# Mutations in a minibinder against a Bacillaceae HNH endonuclease

Target, an HNH endonuclease or possibly one domain of it: MNFTKEQLSTKPLYSRDPEKWQKKGGKIEISEDGIWTYIDWEIPPNRVSYPGGFPDFKSAGLVRQQVPIGEFKKYDVDFAKADELAPNGPKLDENTWHHHQDLTTMQEINKEMHRRFRHMGGMSLARKLKD

Starting minibinder, 69 residues: QSAPEEAWDILMEEFGFTESHREDFDDFVQHYKHIGFNLNNPKDREEFIEDAIMFAKAIAEVEAEKANQ

In silico complex, binder last:
């Protein structure tokens, strides 16, 4: 682990353990503003930043499509609504829907990428921050 | 005992989760199934439980911040 105490103070609680990430061959960059970017081992690598503590999959180029569905309900209801309203049709079998922290937008992301760059807070954390 | 049951017991005992957190926890479990965790696989189970603890810490941090407002 090659992070200063000041850098570690900005680590998103909801992001992957940086030591485990580096052991897998990943890299981490931290901006002057304390925004963490996780960089994987692919060629070319995927780069996912966590502004405000939530993964920015759209800026990473990992979002196939996104669709506002209104106020989030339950996973199966939200997934069905997203499949219905999605501009490019239902999600592909290898993909999943990510509940964006705005609590209304679903983003279609590859399952492995969503798992690799996951965060633990999900929509529950975003709701608590809004309340 | 299933992975969600084991995780929930830990969250109650170590982090003071009550039935008021049940919906949040159920959403967490559904999230992990939808991103491809197989909770019958021992490695996925271990990661799921570790992540559940991080989830509890995140919830506690937000609740503590709101209590200070």
């Amino acid at each position: 682990m090659n992070f200063t105490k000041e850098q570690l103070s900005t680590k998103p609680l909801y992001s992957r353990d940086p030591e485990k990430w580096q052991k897998k061959g990943g890299k981490i960059e931290i901006s002057e503003d304390g925004i963490w970017t996780y960089i994987d081992w692919e060629i070319p690598p995927n780069r996912v930043s966590y502004p405000g503590g939530f993964p920015d999959f759209k800026s990473a180029g990992l979002v196939r499509q996104q669709v506002p569905i209104g106020e989030f309900k339950k996973y199966d209801v939200d997934f069905a609504k997203a499949d219905e309203l999605a501009p490019n049709g239902p999600k592909l079998d290898e993909n999943t829907w990510h509940h964006h922290q705005d609590l209304t937008t679903m983003q279609e992301i590859n399952k492995e990428m969503h798992r690799r760059f996951r965060h633990m807070g999900g929509m529950s954390l975003a709701r608590k921050l809004k309340d | 005992q299933s992975a969600p049951e084991e995780a929930w017991d830990i969250l109650m005992e170590e982090f003071g989760f009550t039935e008021s957190h049940r919906e949040d926890f159920d959403d967490f479990v559904q999230h992990y199934k939808h991103i491809g965790f197989n909770l019958n696989n021992p490695k996925d189970r271990e990661e799921f439980i570790e992540d559940a603890i991080m989830f509890a810490k995140a919830i506690a941090e937000v609740e503590a911040e709101k209590a200070n407002q």

The binder meets the site with its second and third helices. In the starting design, its acidic residues pair with target K20, R115, R118, R127 and K128, while other side chains rest against target Y14, Y75, F79 and M120.

All structures and outcomes here are computed predictions, with no affinity measured. Each variant is compared with the parent sequence, the best design up to that point.

## 1. H31→F

Binder H31, in helix 2, lies against target Y75. With phenylalanine here, the model finds binding about as likely as before, and the parent sequence stays. F31 keeps Y75 and also reaches target H114 and R118, so the broader contact brings no evident advantage.

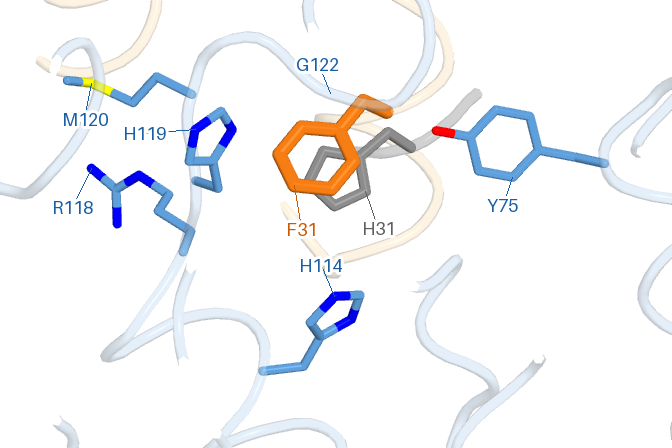
H31→F, with the old side chain gray, the new one orange, and target residues including Y75, H114 and R118 blue. These views use one predicted model apiece and draw its polar contacts as dashes; the text counts only contacts that most of the models share.

## 2. Q30→M

Binder Q30, also in helix 2, touches the same target Y75. The modelled likelihood of binding is essentially unchanged, so the mutation is not kept. M30 still meets Y75, and binder H31 gains a hydrogen bond to it. Either long, flexible side chain seems to serve.

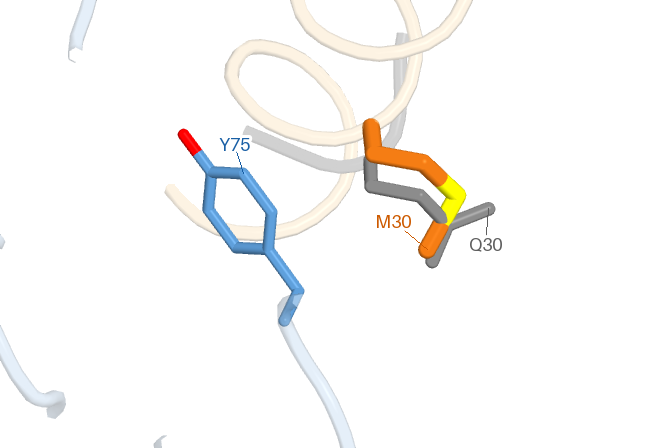
Q30→M beside target Y75.

## 3. D27→N

In helix 2, binder D27 forms a salt bridge with target R127 and contacts Y75 and M123. The variant is more likely to bind, by the model, and becomes the parent sequence.

N27 loses the salt bridge but retains the other contacts. Binder I59 now touches target S124 and binder E61 hydrogen-bonds to target Y14, while binder F28 leaves target M120. A neutral side chain of similar shape may let the helices settle more favorably.

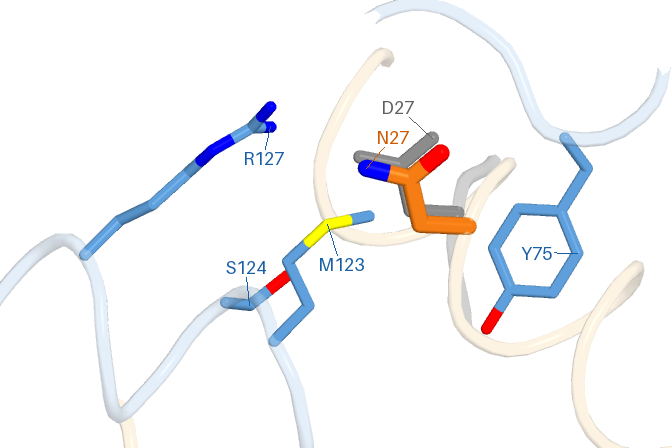
D27→N among target Y75, M123, S124 and R127.

## 4. D51→N

Binder D51, in helix 3, pairs its charge with target R118 and rests on M120. The model rates the asparagine variant far less likely to bind. It yields no reliable placement, so new contacts cannot be described. Asparagine keeps the shape but removes the charge, suggesting that the salt bridge matters.

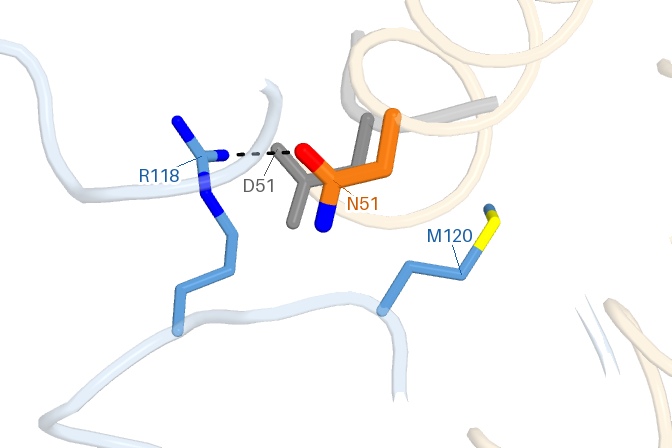
D51→N near target R118 and M120.

## 5. I35→N

Binder I35, at the end of helix 2, sits against target H114, R115 and R118. Binding becomes more likely in the model, and I35→N joins D27→N in the parent sequence.

N35 stays against H114 and R115 and adds a hydrogen bond to H114. An amide plausibly suits these polar neighbors better than a hydrocarbon. Other contacts shift too: binder Y32 gains a hydrogen bond to target Y14, and binder D24 loses one to target S124.

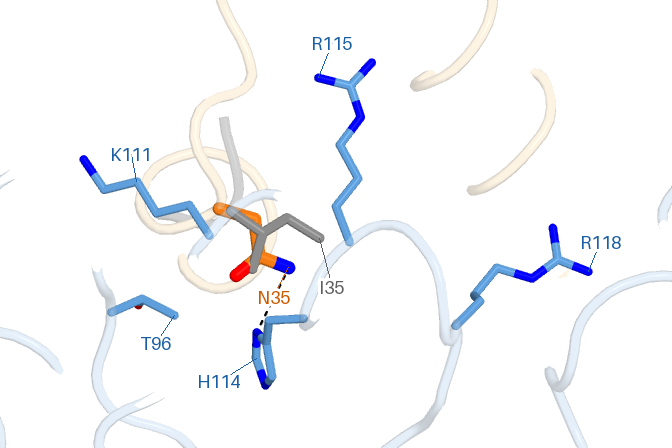
I35→N with target T96, H114, R115 and R118.

## 6. F55→M

In helix 3, binder F55 presses against target Y14 and M120. By the model, methionine makes binding far less likely. M55 contacts Y14, including through a backbone hydrogen bond, but leaves M120, and binder Y32 and D51 lose their hydrogen bonds to Y14. The rigid ring may support this region as a flexible chain cannot.

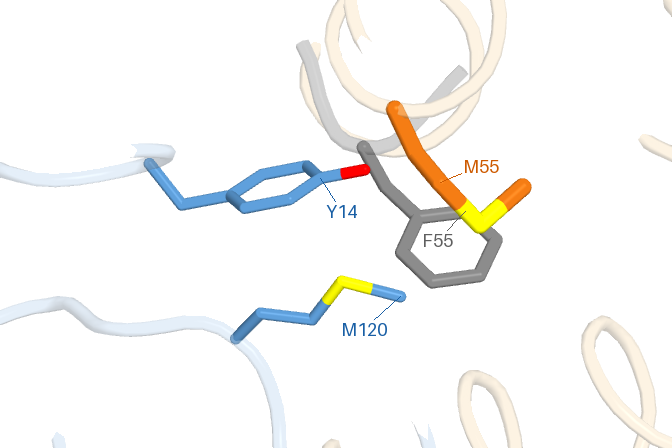
F55→M next to target Y14 and M120.

## 7. F15→V + F55→M

Binder F15 lies in a loop with no lasting target contact, while F55 touches target Y14 and M120. This pair of mutations is less likely to bind than the parent sequence, according to the model.

V15 makes no stable contact either, and M55 now keeps M120 but loses Y14. The setback is smaller than with F55→M alone, so F15→V may soften it indirectly. In neither variant does methionine hold both of the ring's partners.

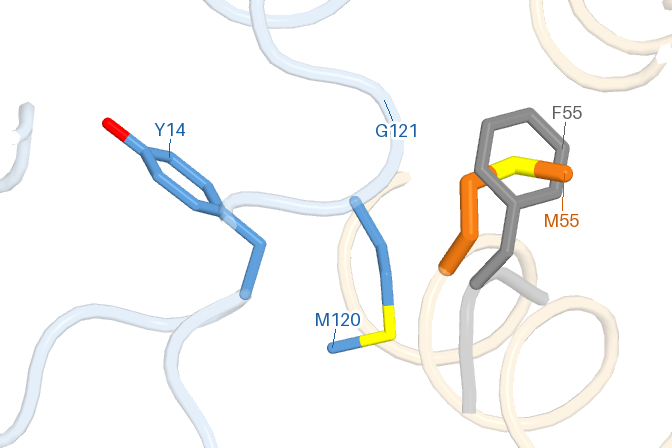
F55→M in the double variant, with target Y14, M120 and G121.

## 8. H34→W

Binder H34, in helix 2, touches target Y75 and F79 and has a backbone hydrogen bond with T96. The modelled chance of binding falls sharply. W34 keeps both aromatic neighbors and adds target D76, but the bond to T96 passes to binder N35, and binder N27 loses Y75. The larger ring probably displaces its neighbors.

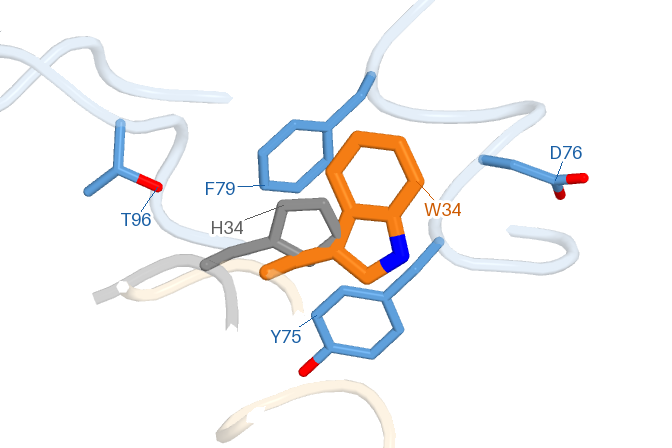
H34→W among target Y75, D76, F79 and T96.

## 9. K66→E

Late in helix 3, binder K66 hydrogen-bonds to the backbone of target K128. The glutamate variant is less likely to bind, by the model. E66 only grazes K128, probably because a carboxylate cannot replace lysine as a donor to a backbone carbonyl.

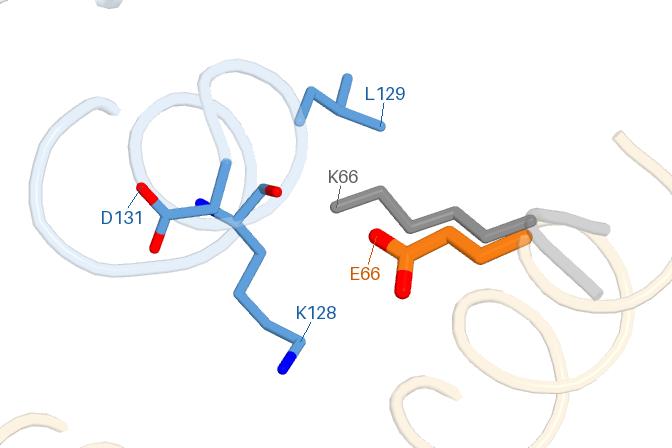
K66→E near target K128, L129 and D131.

## 10. D51→T

In the current parent sequence, binder D51 has a backbone hydrogen bond with target Y14 alongside its salt bridge to R118. Threonine leaves the design far less likely to bind in the model. T51 makes neither bond and only brushes R118, while binder F55 loses Y14. This again points to a need for the charge.

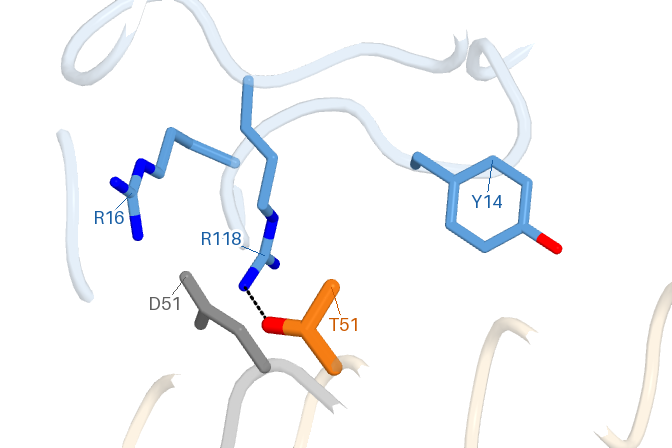
D51→T with target Y14, R16 and R118.

## 11. Y32→S + A52→G

Binder Y32, in helix 2, hydrogen-bonds to target Y14, whereas A52, in helix 3, has no persistent target contact. The model judges the variant far more likely to bind, and both mutations enter the parent sequence.

Neither S32 nor G52 holds a contact with the target, so the contacts do not explain the gain. Smaller residues might let the helices sit differently, but neither mutation is tested alone and the credit cannot be divided.

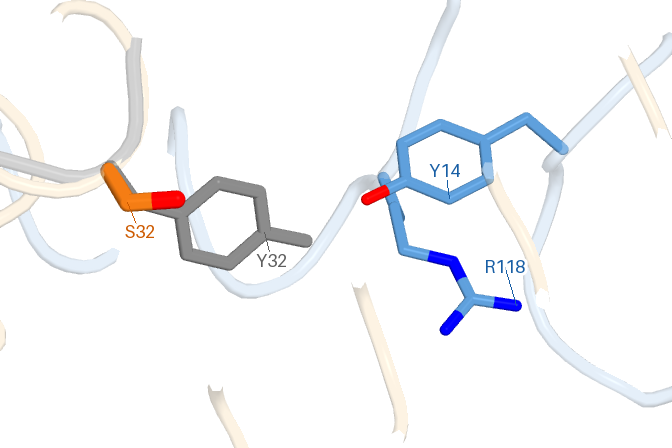
Y32→S in the double variant, near target Y14 and R118.

## 12. N27→L

Binder N27 rests against target Y75. With leucine, predicted binding is far less likely, although L27 keeps Y75 and adds target M123. Taken with D27→N, this suggests that the position favors a neutral polar group over either an acid or a hydrocarbon.

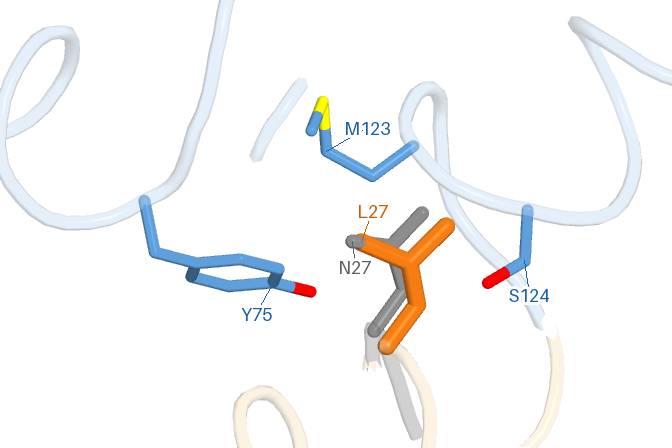
N27→L beside target Y75, M123 and S124.

## 13. F28→Q

Binder F28, in helix 2, makes only glancing contact with target Y14. This variant is much less likely to bind, by the model. Q28 lies against Y14 and hydrogen-bonds to it, while binder E61 loses target L13. The phenylalanine may matter mainly for the binder's own hydrophobic core, a role that a new polar contact would not replace.

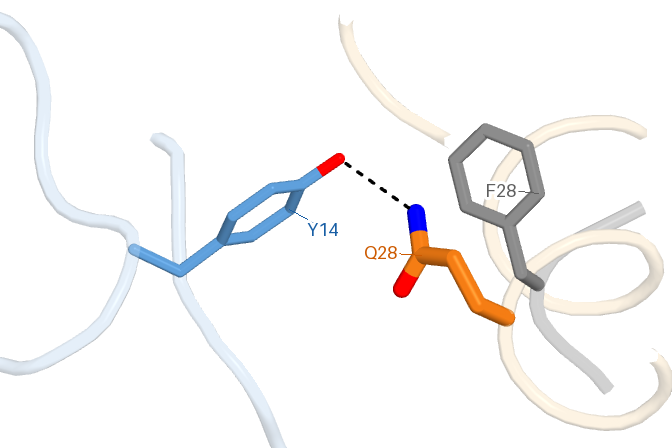
F28→Q next to target Y14.

## 14. A58→L + V62→I

Along helix 3, binder A58 touches target M120 and binder V62 touches target L125. Together, the mutations greatly reduce the modelled likelihood of binding. L58 meets target Y14 instead, adding a backbone hydrogen bond, and I62 moves to target K128. The added bulk may push the helix out of position, though either mutation could be responsible.

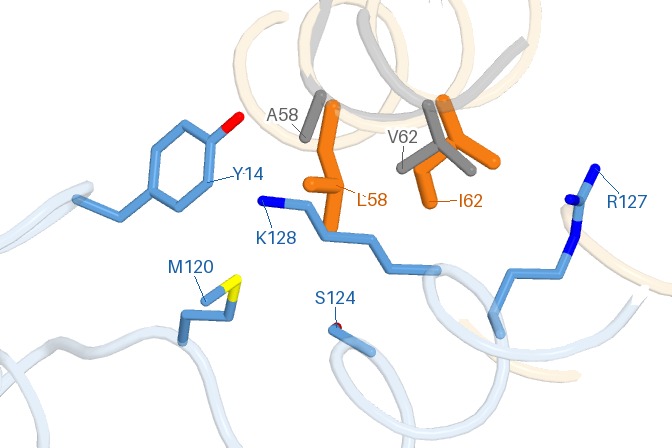
A58→L + V62→I, with the old binder laid onto the new pose, near target Y14, M120 and K128.

## 15. D51→V

Binder D51 still has its salt bridge to target R118 and its backbone hydrogen bond with Y14. The model puts valine far below the parent sequence in likelihood of binding and finds no dependable bound arrangement. Asparagine, threonine and valine all lack the negative charge, the simplest explanation for their shared outcome.

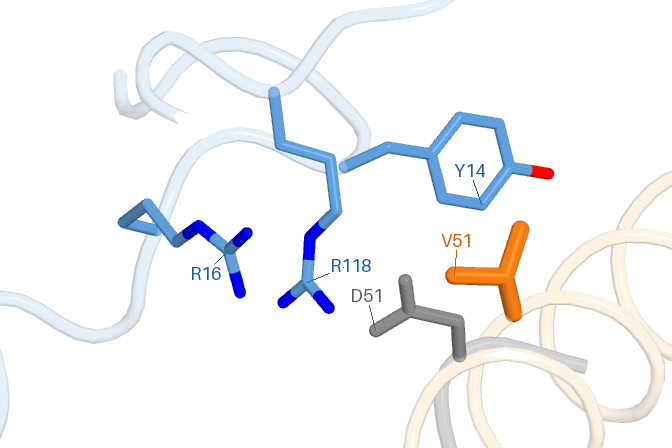
D51→V with target Y14, R16 and R118.

## 16. F28→E + Q30→G

In helix 2, binder F28 skims target Y14 and binder Q30 leans on target Y75. The double variant is far less likely to bind, by the model.

E28 only brushes target Y14 and G121, while binder G30 and N27 both lose Y75. A charge replacing a hydrophobic ring could disturb the fold, consistent with F28→Q, and glycine could loosen the helix. Their effects are not separated here.

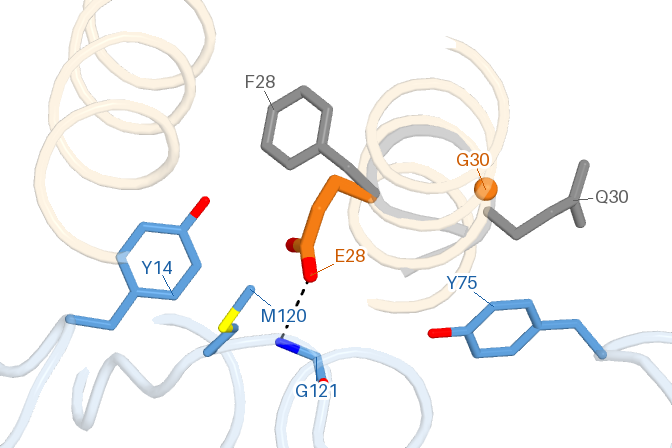
F28→E + Q30→G with target Y14, Y75, M120 and G121.

## The final design and what the target favors

The best design is variant 11, carrying D27→N + Y32→S + I35→N + A52→G. By the model, it is far more likely to bind than the starting design, and its interface is predicted with confidence.

Final sequence: QSAPEEAWDILMEEFGFTESHREDFDNFVQHSKHNGFNLNNPKDREEFIEDGIMFAKAIAEVEAEKANQ

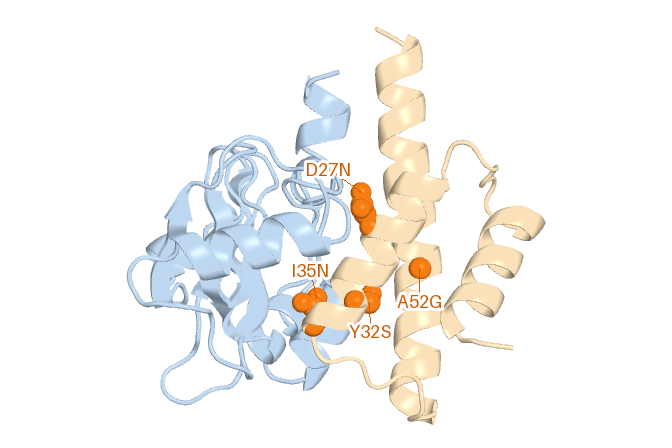
The final complex, with the target pale blue, the binder pale orange, and side chains that differ from the start as orange spheres.

On binder helix 3, the predictions favor aspartate at 51 against target R118, phenylalanine at 55 against target Y14 and M120, and lysine at 66 near the backbone of target K128. Binder D44 and E47 pair with target R115, though neither is varied.

On helix 2, they favor neutral amides at 27, beside target Y75, and at 35, beside target H114, along with phenylalanine at 28 and histidine at 34. Positions 30 and 31 tolerate methionine and phenylalanine respectively. The small residues S32 and G52 are favored as a pair.

The predictions argue against removing the charge at 51, reversing it at 66, making 28 polar, or placing leucine at 27 or methionine at 55. They also disfavor extra bulk at 34, or at 58 and 62 together, even where it creates new contacts.